# Fitting a minibinder against a DUF5615 helix and its loops

A tyrosine sits on a loop of the DUF5615 domain-containing protein from Phyllobacteriaceae, offering a partner both an aromatic ring and a hydroxyl group. Nearby runs a helix that mixes greasy and acidic side chains. This surface was the target for a helical minibinder of 68 residues.

Target sequence: MRYLVDECLGHSIVRNLREAGHDVKWVGESSGGIPDEMVLAWSVDENRILLTQDFDFGELIFGRGYHAIGVVIIQIADFSGSWEEIAAATMKRLADLQQGFAGHLTVFGRDRVKSRSLPAL

Starting binder: SSEEARRLLLIFLRYQVRLYVRAGRGRRLSPEKEAAVRALAAAIENDEPITPESFERYLDEIRAIFAA

Predicted starting complex, target first:
């Protein structure tokens, strides 16, 4: 998969995705703060699925008409255990769900997933 | 980096143009907006370095062009 990982998701998610063979860009490697609408613009420019914890992306898309390739909101607080256990569980959920990411806003936690089709172009 | 900041600003400007045109179902930029977009793109392309302060200024200028 081609991913853009938002600043709020940690360095370990990025590393684990890269080790799994994904093509990953991370906002945390960029200079200065990047507002959410620029993060979306970047994801579209590079044809990447956006990974984030921030629900504000839903408002940008459904409330303000912004476009995305696909957006995944990960509810990290739903997971429990050591950092390593949380990372492993997150990576398993990503692998299980990833075929449904394109064209959708997907929200998942430990035990639940919701998916909503993005607006047509 | 300054190069990366410049790239992101130009990506965002083009994205806003695309959103504007698509939302208008073929709506064209007015001559005024078109001139503003060209002038701003040129300013971003030629400015060195792009500082945190100038980055914020350019971002606000892009937003202002496409404000309702």
């Amino acid at each position: 998969m081609r991913y853009l990982v938002d600043e709020c998701l940690g360095h370990s998610i990025v590393r684990n995705l890269r080790e799994a063979g994904h093509d990953v860009k991370w906002v945390g490697e960029s200079s200065g703060g990047i507002p959410d609408e620029m993060v979306l613009a970047w994801s579209v420019d590079e044809n990447r699925i956006l990974l984030t914890q921030d629900f504000d992306f839903g408002e940008l898309i459904f409330g303000r008409g912004y476009h995305a390739i696909g957006v995944v909101i990960i509810q990290i607080a739903d997971f429990s255990g050591s950092w390593e256990e949380i990372a492993a569980a997150t990576m398993k959920r990503l692998a299980d769900l990833q075929q449904g990411f394109a064209g959708h806003l997907t929200v998942f936690g430990r035990d639940r997933v919701k998916s909503r089709s993005l607006p047509a172009l | 980096s300054s190069e990366e900041a410049r790239r992101l600003l130009l990506i965002f400007l083009r994205y806003q143009v695309r959103l504007y045109v698509r939302a208008g179902r073929g709506r064209r930029l007015s001559p005024e907006k078109e001139a503003a977009v060209r002038a701003l793109a040129a300013a971003i392309e030629n400015d060195e370095p792009i500082t945190p302060e100038s980055f914020e200024r350019y971002l606000d200028e892009i937003r202002a062009i496409f404000a309702a």

The structures and binding outcomes described here were all predicted by computer, and none was measured. A script chose the changes, and each trial was compared with the best design up to that point, called the baseline. Changes always refer to the binder.

In the starting model, the binder's first helix lay across target Glu37, Met38, Ala41 and Trp42, and reached the loop at target Tyr66. Its third helix met target Pro35, Glu37 and Met38.

## The face of the target helix

Trial 1 made Ile11Lys + Gln16Pro, and the prediction placed it far below the baseline. In the binder's first helix, Ile11 had packed against target Ala41 and Asp45, while Gln16 hydrogen-bonded to target Tyr66. The variant could not be docked with confidence, so its contacts are unknown. Lysine puts a charge beside a nonpolar alanine and proline disrupts helices, so either could have been responsible.

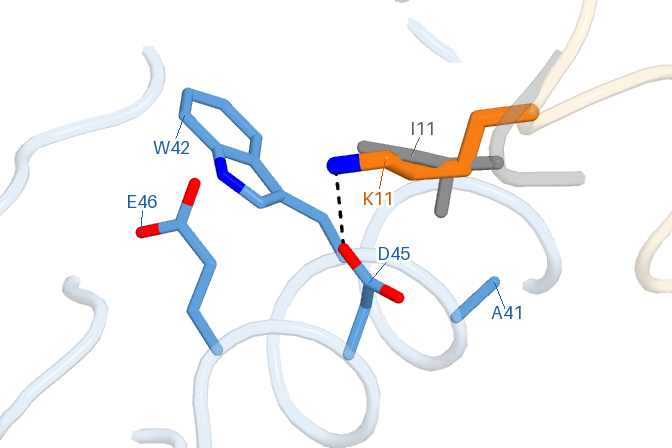
Ile11Lys near target Ala41, Trp42, Asp45 and Glu46, with the old side chain gray, the new one orange and target residues blue. Dashes in these pictures mark polar contacts in a single prediction; the discussion ignores those that don't recur across predictions.

With Ser1Glu + Phe12His, trial 2 was predicted to underperform the baseline badly. Binder position 1 made no lasting contact in either form. His12 still lay against target Glu37 and Met38, as Phe12 had, so the contacts alone do not explain the drop. A smaller, more polar ring may be a poorer partner for methionine.

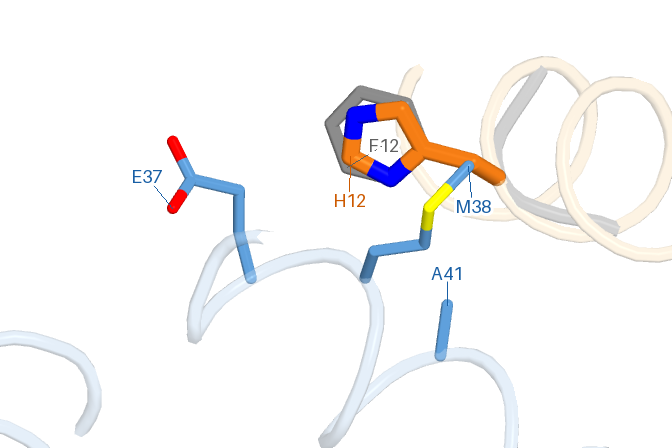
Phe12His beside target Glu37, Met38 and Ala41.

In trial 3, Ile11Lys + Phe12Leu greatly weakened predicted binding. These neighbors had covered the target helix from Glu37 to Asp45, and again no reliable pose emerged. Sharing Ile11Lys with trial 1 makes the lysine a suspect, although it was never tested alone.

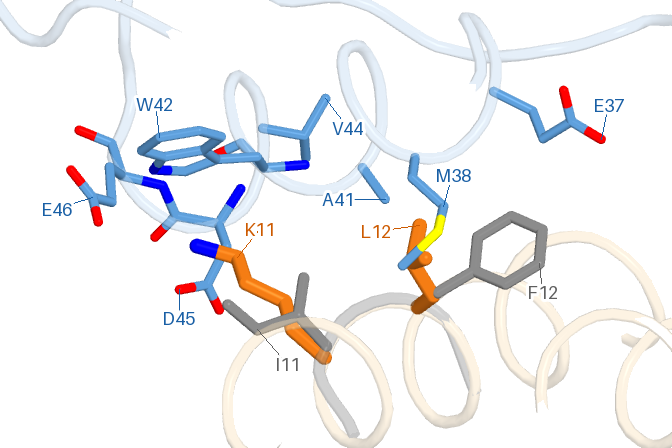
Ile11Lys + Phe12Leu laid onto the earlier design's pose, near target Glu37, Met38, Ala41 and Asp45.

## The loop around target Tyr66

Trial 4 altered the binder by Arg18Ala + Leu19Val + Ala23Arg + Arg63Tyr, and its modelled grip tightened. Ala23 had made no steady contact, whereas Arg23 packed against target Arg64 and hydrogen-bonded to its backbone, despite their like charges. Val19 kept leucine's contact with target Tyr66, and binder Gln16 now packed on that ring too. Position 18 only grazed the target before and after.

On the third helix, Tyr63 traded arginine's salt bridge to target Glu37 for a hydrogen bond and packing against the same residue. The added contacts plausibly helped, but no single change can take the credit. All four were carried forward as the new baseline.

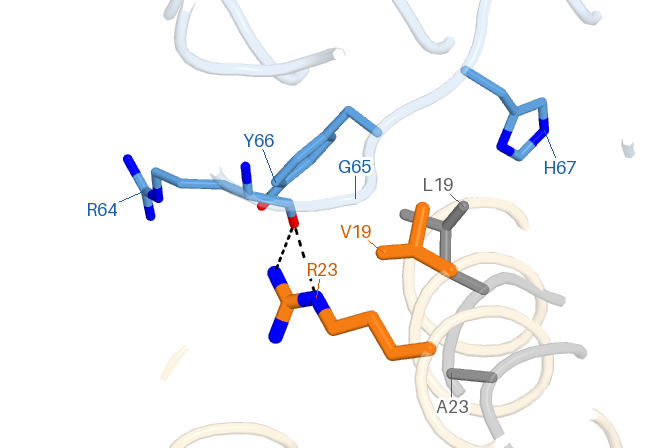
Leu19Val and Ala23Arg beside target Arg64, Gly65, Tyr66 and His67.

Tyr15His + Phe55Asp, in trial 5, ranked far below this baseline in the prediction. Binder Tyr15 had bridged helix and loop, packing against target Leu40, Ala41, Val44, Tyr66 and His67 and hydrogen-bonding to the His67 backbone. The shorter histidine lost Leu40 and His67, although binder Arg22 picked up contacts with the latter. On the third helix, Asp55 gave up phenylalanine's packing against target Ile34 and Met38, a greasy patch ill suited to a carboxylate.

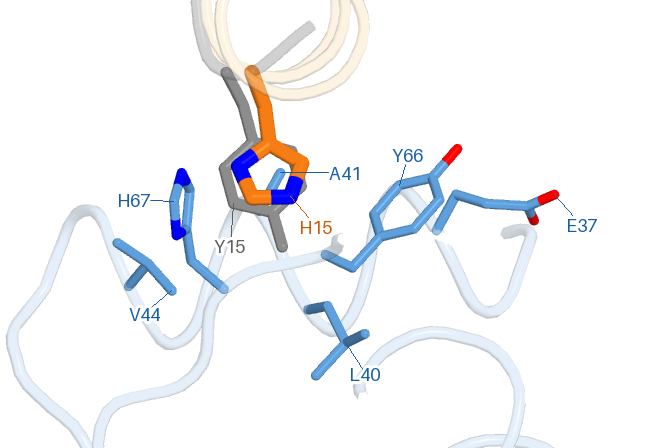
Tyr15His among target Leu40, Ala41, Val44, Tyr66 and His67.

Trial 6 tested Tyr15Ser + Val19Ser, and the binder was expected to perform much worse. Ser15 touched only target Ala41, and Ser19 lost valine's hold on target Tyr66. Small polar side chains probably left this largely nonpolar surface uncovered.

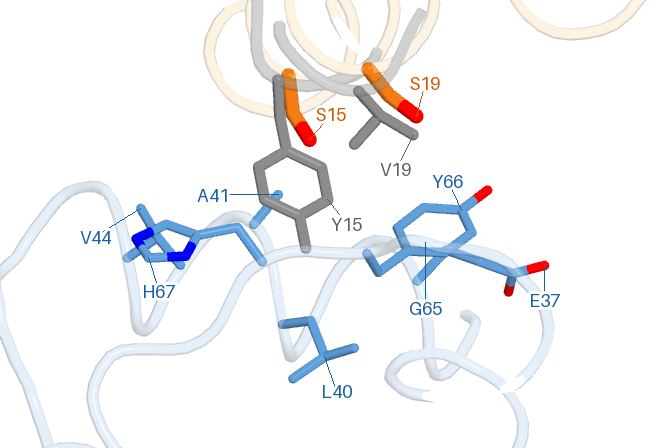
Tyr15Ser + Val19Ser facing target Ala41, Val44, Tyr66 and His67.

## The acidic patch and the rim

In trial 7, Arg7Leu + Ile11His sharply weakened computed binding. Binder Arg7 had formed salt bridges with target Asp45 and Glu46, which leucine cannot do, and Leu7 made no steady contact. His11 retained isoleucine's packing and added hydrogen bonds to target Asp45 and the Ala41 backbone. Those bonds evidently did not offset the lost charge pairing, the cost of a more polar residue at 11, or both.

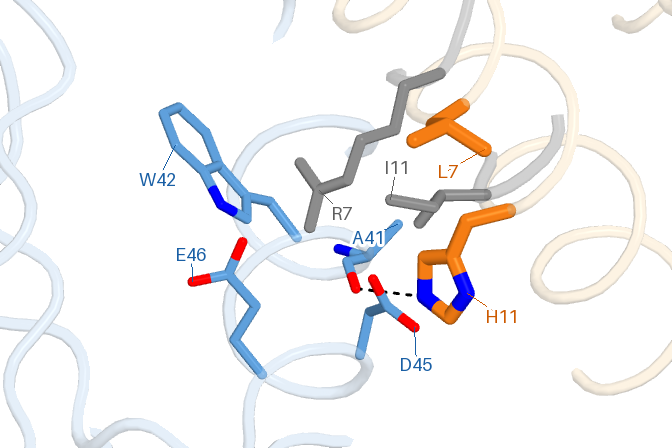
Arg7Leu + Ile11His near target Ala41, Trp42, Asp45 and Glu46.

Trial 8 introduced Glu4Ile + Gln16Glu + Arg22Asp + Tyr63Ser, which loosened the predicted grip. Binder Arg22 had reached the backbone of target Gly65 and Ala120 with hydrogen bonds and packed against Leu121. The shorter Asp22 bonded to target His67 instead, which binder Val19 now also touched. Ser63 lost target Glu37, while Glu16 kept glutamine's contacts with target Tyr66 and position 4 remained marginal. The shortened side chains at 22 and 63 are the likeliest causes.

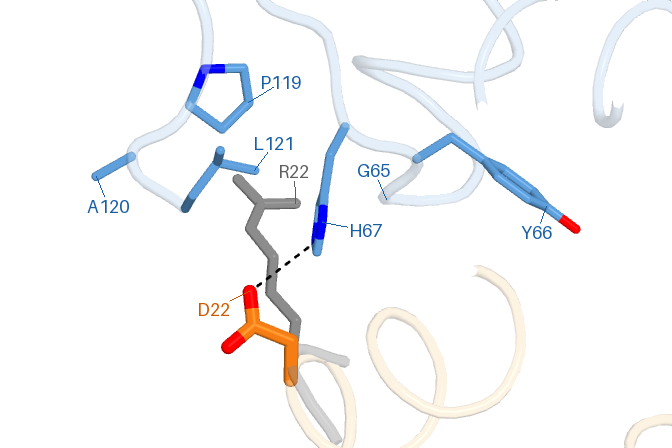
Arg22Asp near target Gly65, His67, Ala120 and Leu121.

## Target Met38 and Trp42

The prediction for trial 9, Phe12Tyr + Phe55Leu, fell below the baseline. Tyr12 kept phenylalanine's contacts and added target Ala41. Leu55, however, lost target Ile34 and only brushed Met38, and binder Tyr63 lost its hydrogen bond to target Glu37. Thinner packing at 55 could explain this, though the new hydroxyl at 12 may also have carried a cost.

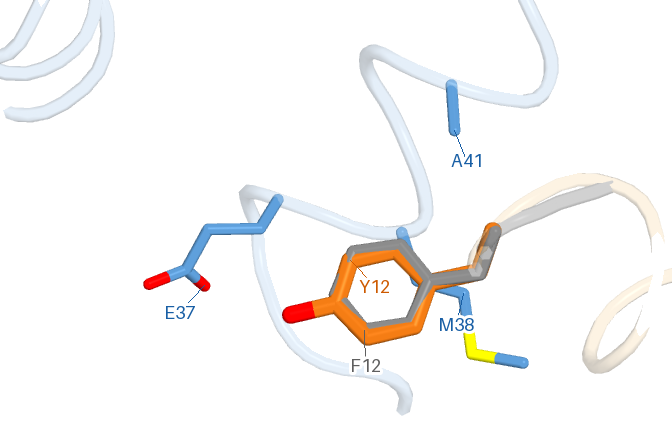
Phe12Tyr beside target Glu37, Met38 and Ala41.

Trial 10, Leu8Lys + Leu9Phe, was modelled as binding far less well. Lys8 still rested on target Trp42, and Phe9 skimmed target Met38 much as leucine had. Elsewhere, binder Arg22 lost its packing on target Leu121, and binder Tyr63 its hydrogen bond to target Glu37. The local contacts offer little explanation, but a charge at 8 or extra bulk at 9 may have shifted the binder.

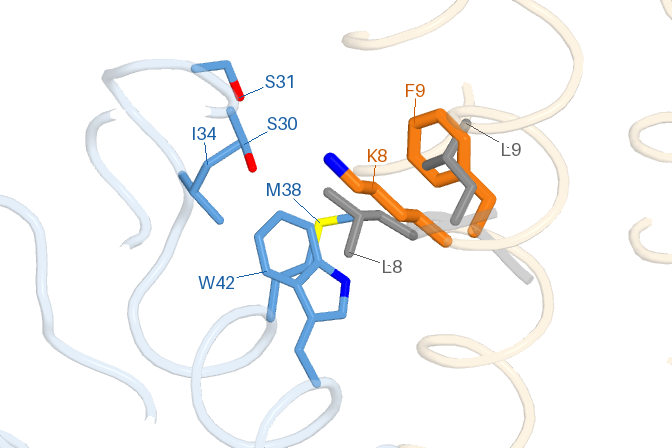
Leu8Lys + Leu9Phe near target Ile34, Met38 and Trp42.

## Along the binder's first helix

Ile11Asn + Arg22Val greatly weakened predicted binding in trial 11. Asn11 still touched target Asp45 but exchanged packing on Ala41 for a hydrogen bond to its backbone. Val22, short and unable to donate side-chain hydrogen bonds, lost arginine's links to target Gly65, Ala120 and Leu121. As in trial 7, a new polar contact at 11 did not rescue the pair.

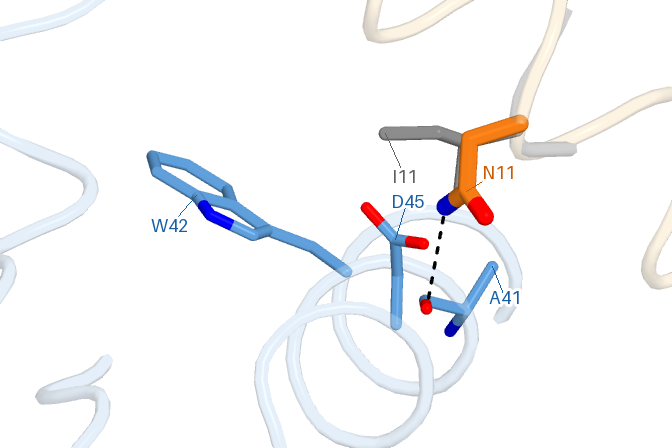
Ile11Asn beside target Ala41, Trp42 and Asp45.

Trial 12 made Tyr15Trp + Val19Ala, and the modelled grip became much looser. Trp15 preserved most of tyrosine's packing but lost target Leu40 and the hydrogen bond to the His67 backbone. Ala19 still touched target Tyr66. Binder Gln16 stopped packing on that ring, and binder Arg22 and Arg23 lost their bonds to target Ala120 and Arg64, respectively. The bulkier ring, the smaller neighbor or both may have unsettled the fit along the loop.

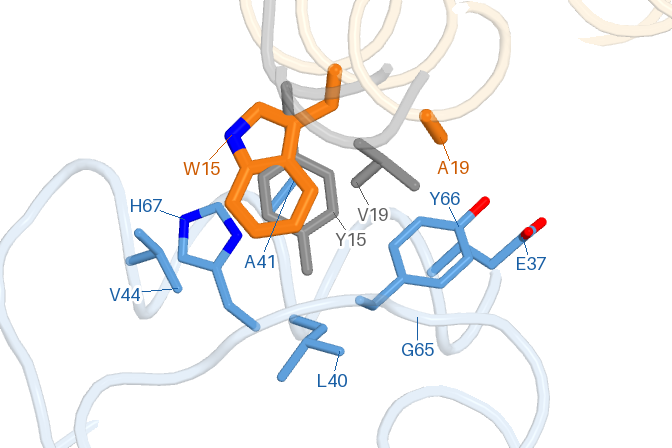
Tyr15Trp + Val19Ala near target Leu40, Val44, Tyr66 and His67.

In trial 13, Glu4Ser + Leu8Phe + Gln16Val + Ala18Glu landed far below the baseline in the prediction. Phe8 extended leucine's contact with target Trp42 to Ser31 and Met38, but Val16 lost both of glutamine's interactions with target Tyr66. Ser4 dropped a faint contact with target Ser30, and position 18 still only grazed target His67. Valine was probably too short at 16, and the wider reach of Phe8 need not have meant a better fit.

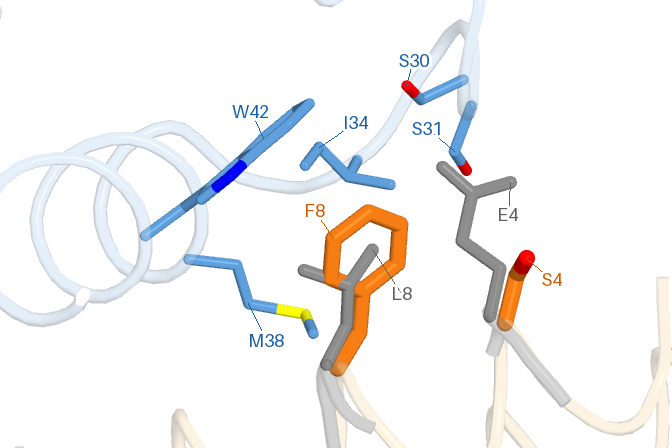
Leu8Phe and Glu4Ser near target Ser30, Ser31, Met38 and Trp42.

With Glu4Lys + Tyr15Glu, trial 14 was predicted to underperform by a wide margin. Position 4 stayed at the fringe. Glu15 kept only target Ala41 and Tyr66, placing a charge where the ring had covered nonpolar side chains. Binder Gln16 lost its packing on target Tyr66, and binder Arg22 left target Ala120 and Leu121 for His67. Like histidine, serine and tryptophan, glutamate reproduced neither the Leu40 contact nor the backbone bond to His67, suggesting that tyrosine's shape and hydroxyl matter together.

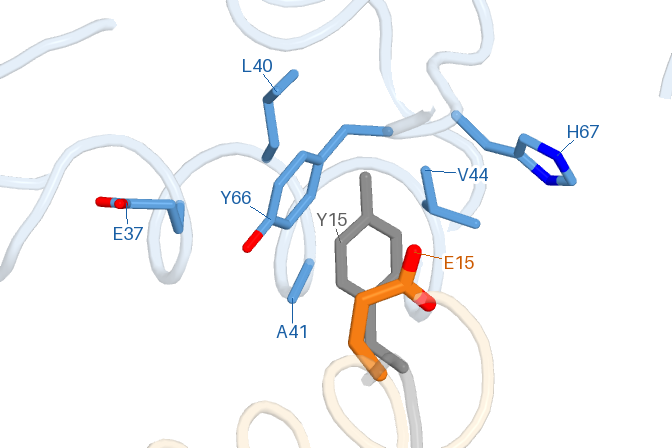
Tyr15Glu among target Leu40, Ala41, Val44, Tyr66 and His67.

Trial 15, Glu4Ala + Leu8Ile + Arg22Asn + Tyr63Glu, substantially weakened computed binding. Ala4 lost a marginal contact, and Ile8 added target Met38 alongside Trp42. Asn22 kept target Leu121 but lacked arginine's backbone hydrogen bonds. Glu63 lost tyrosine's contact with target Glu37, whose like charge may have repelled it. The losses at 22 and 63 echoed trial 8.

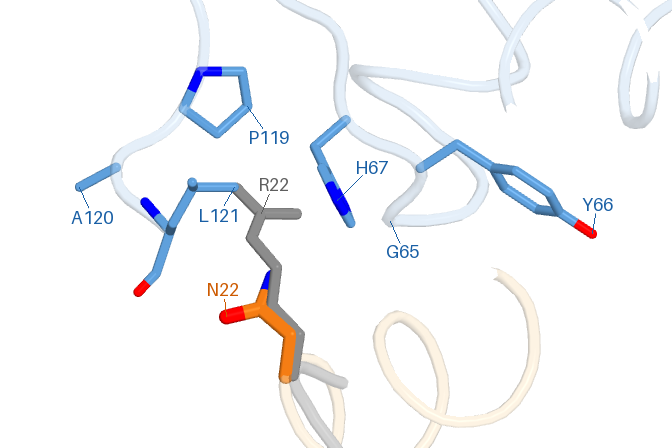
Arg22Asn near target Gly65, Ala120 and Leu121.

## Target Tyr66, Pro35 and Met38

Trial 16 altered the binder by Gln16Met + Leu59Ile, and its predicted grip tightened. Met16 gave up the hydrogen bond to target Tyr66 but kept packing against it, and a flexible, sulfur-containing side chain generally suits an aromatic ring. On the third helix, Ile59 touched target Pro35 and Met38 as leucine had, while binder Tyr63 gained packing on Pro35. Either change could have improved the nonpolar fit, and both entered the baseline.

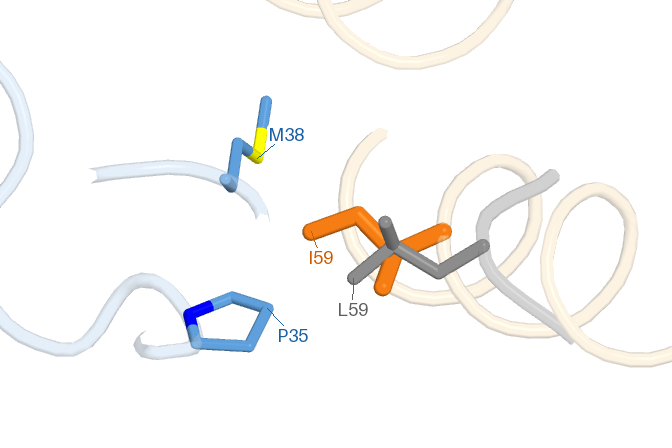
Leu59Ile against target Pro35 and Met38.

Phe12Val + Phe55Leu, in trial 17, was computed to fall far below the baseline. Val12 kept target Met38 but lost Glu37, and Leu55 again lost target Ile34 and hardly reached Met38. Binder Arg22 lost its backbone hydrogen bonds, and binder Tyr63 came off target Pro35. New contacts from binder Leu8, Arg14 and Arg23, including a salt bridge from Arg14 to target Asp45, did not compensate. Removing both rings probably left Met38 poorly enclosed.

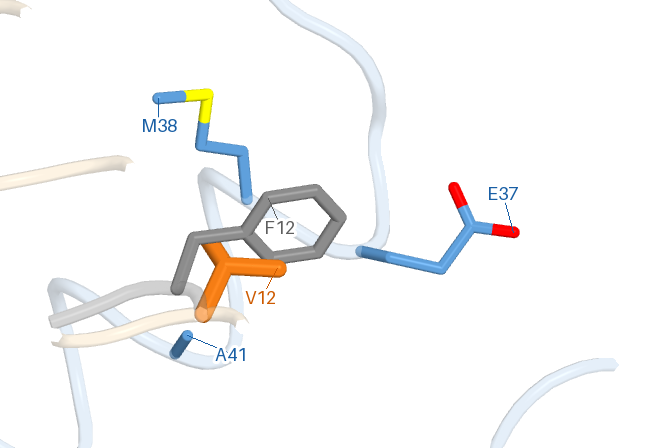
Phe12Val beside target Glu37, Met38 and Ala41.

## What this target wants

The best design came from trial 16 and carried Gln16Met + Arg18Ala + Leu19Val + Ala23Arg + Leu59Ile + Arg63Tyr. It was predicted to bind better than the starting design, with a confidently modelled interface.

Final binder: SSEEARRLLLIFLRYMVAVYVRRGRGRRLSPEKEAAVRALAAAIENDEPITPESFERYIDEIYAIFAA

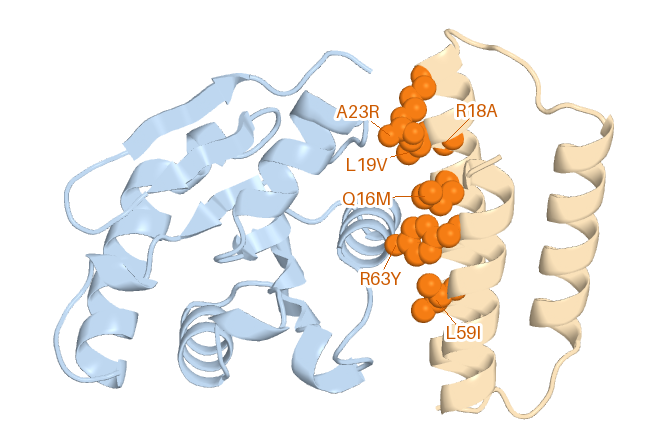
The final complex, with the target pale blue, the binder pale orange and side chains that differ from the start shown as orange spheres.

Because changes always came in groups, preferences at single positions remain inferences. The predictions favor a nonpolar center on the binder: Leu8 on target Trp42, Ile11 on target Ala41, and Phe12, Phe55 and Ile59 around target Met38. They favor tyrosine at binder position 15, spanning target Leu40, Val44 and Tyr66 while bonding to the His67 backbone. Next to it, Met16 and Val19 supply nonpolar packing for target Tyr66.

At the edges, they favor long side chains that can form polar bonds. Binder Arg7 pairs with target Asp45 and Glu46, binder Arg22 and Arg23 reach the target backbone at Gly65, Ala120 and Arg64, and binder Tyr63 meets target Pro35 and Glu37.

The predictions argue against polar or charged replacements at binder positions 8, 11 and 55, smaller side chains at 12 and 55, and proline or short valine at 16. They also argue against replacing Tyr15 or shortening Arg7, Arg22 or Tyr63. Extra contacts often appeared in designs that ranked lower, so the modelled interface seems to reward keeping its nonpolar center and its bonds to the loops intact.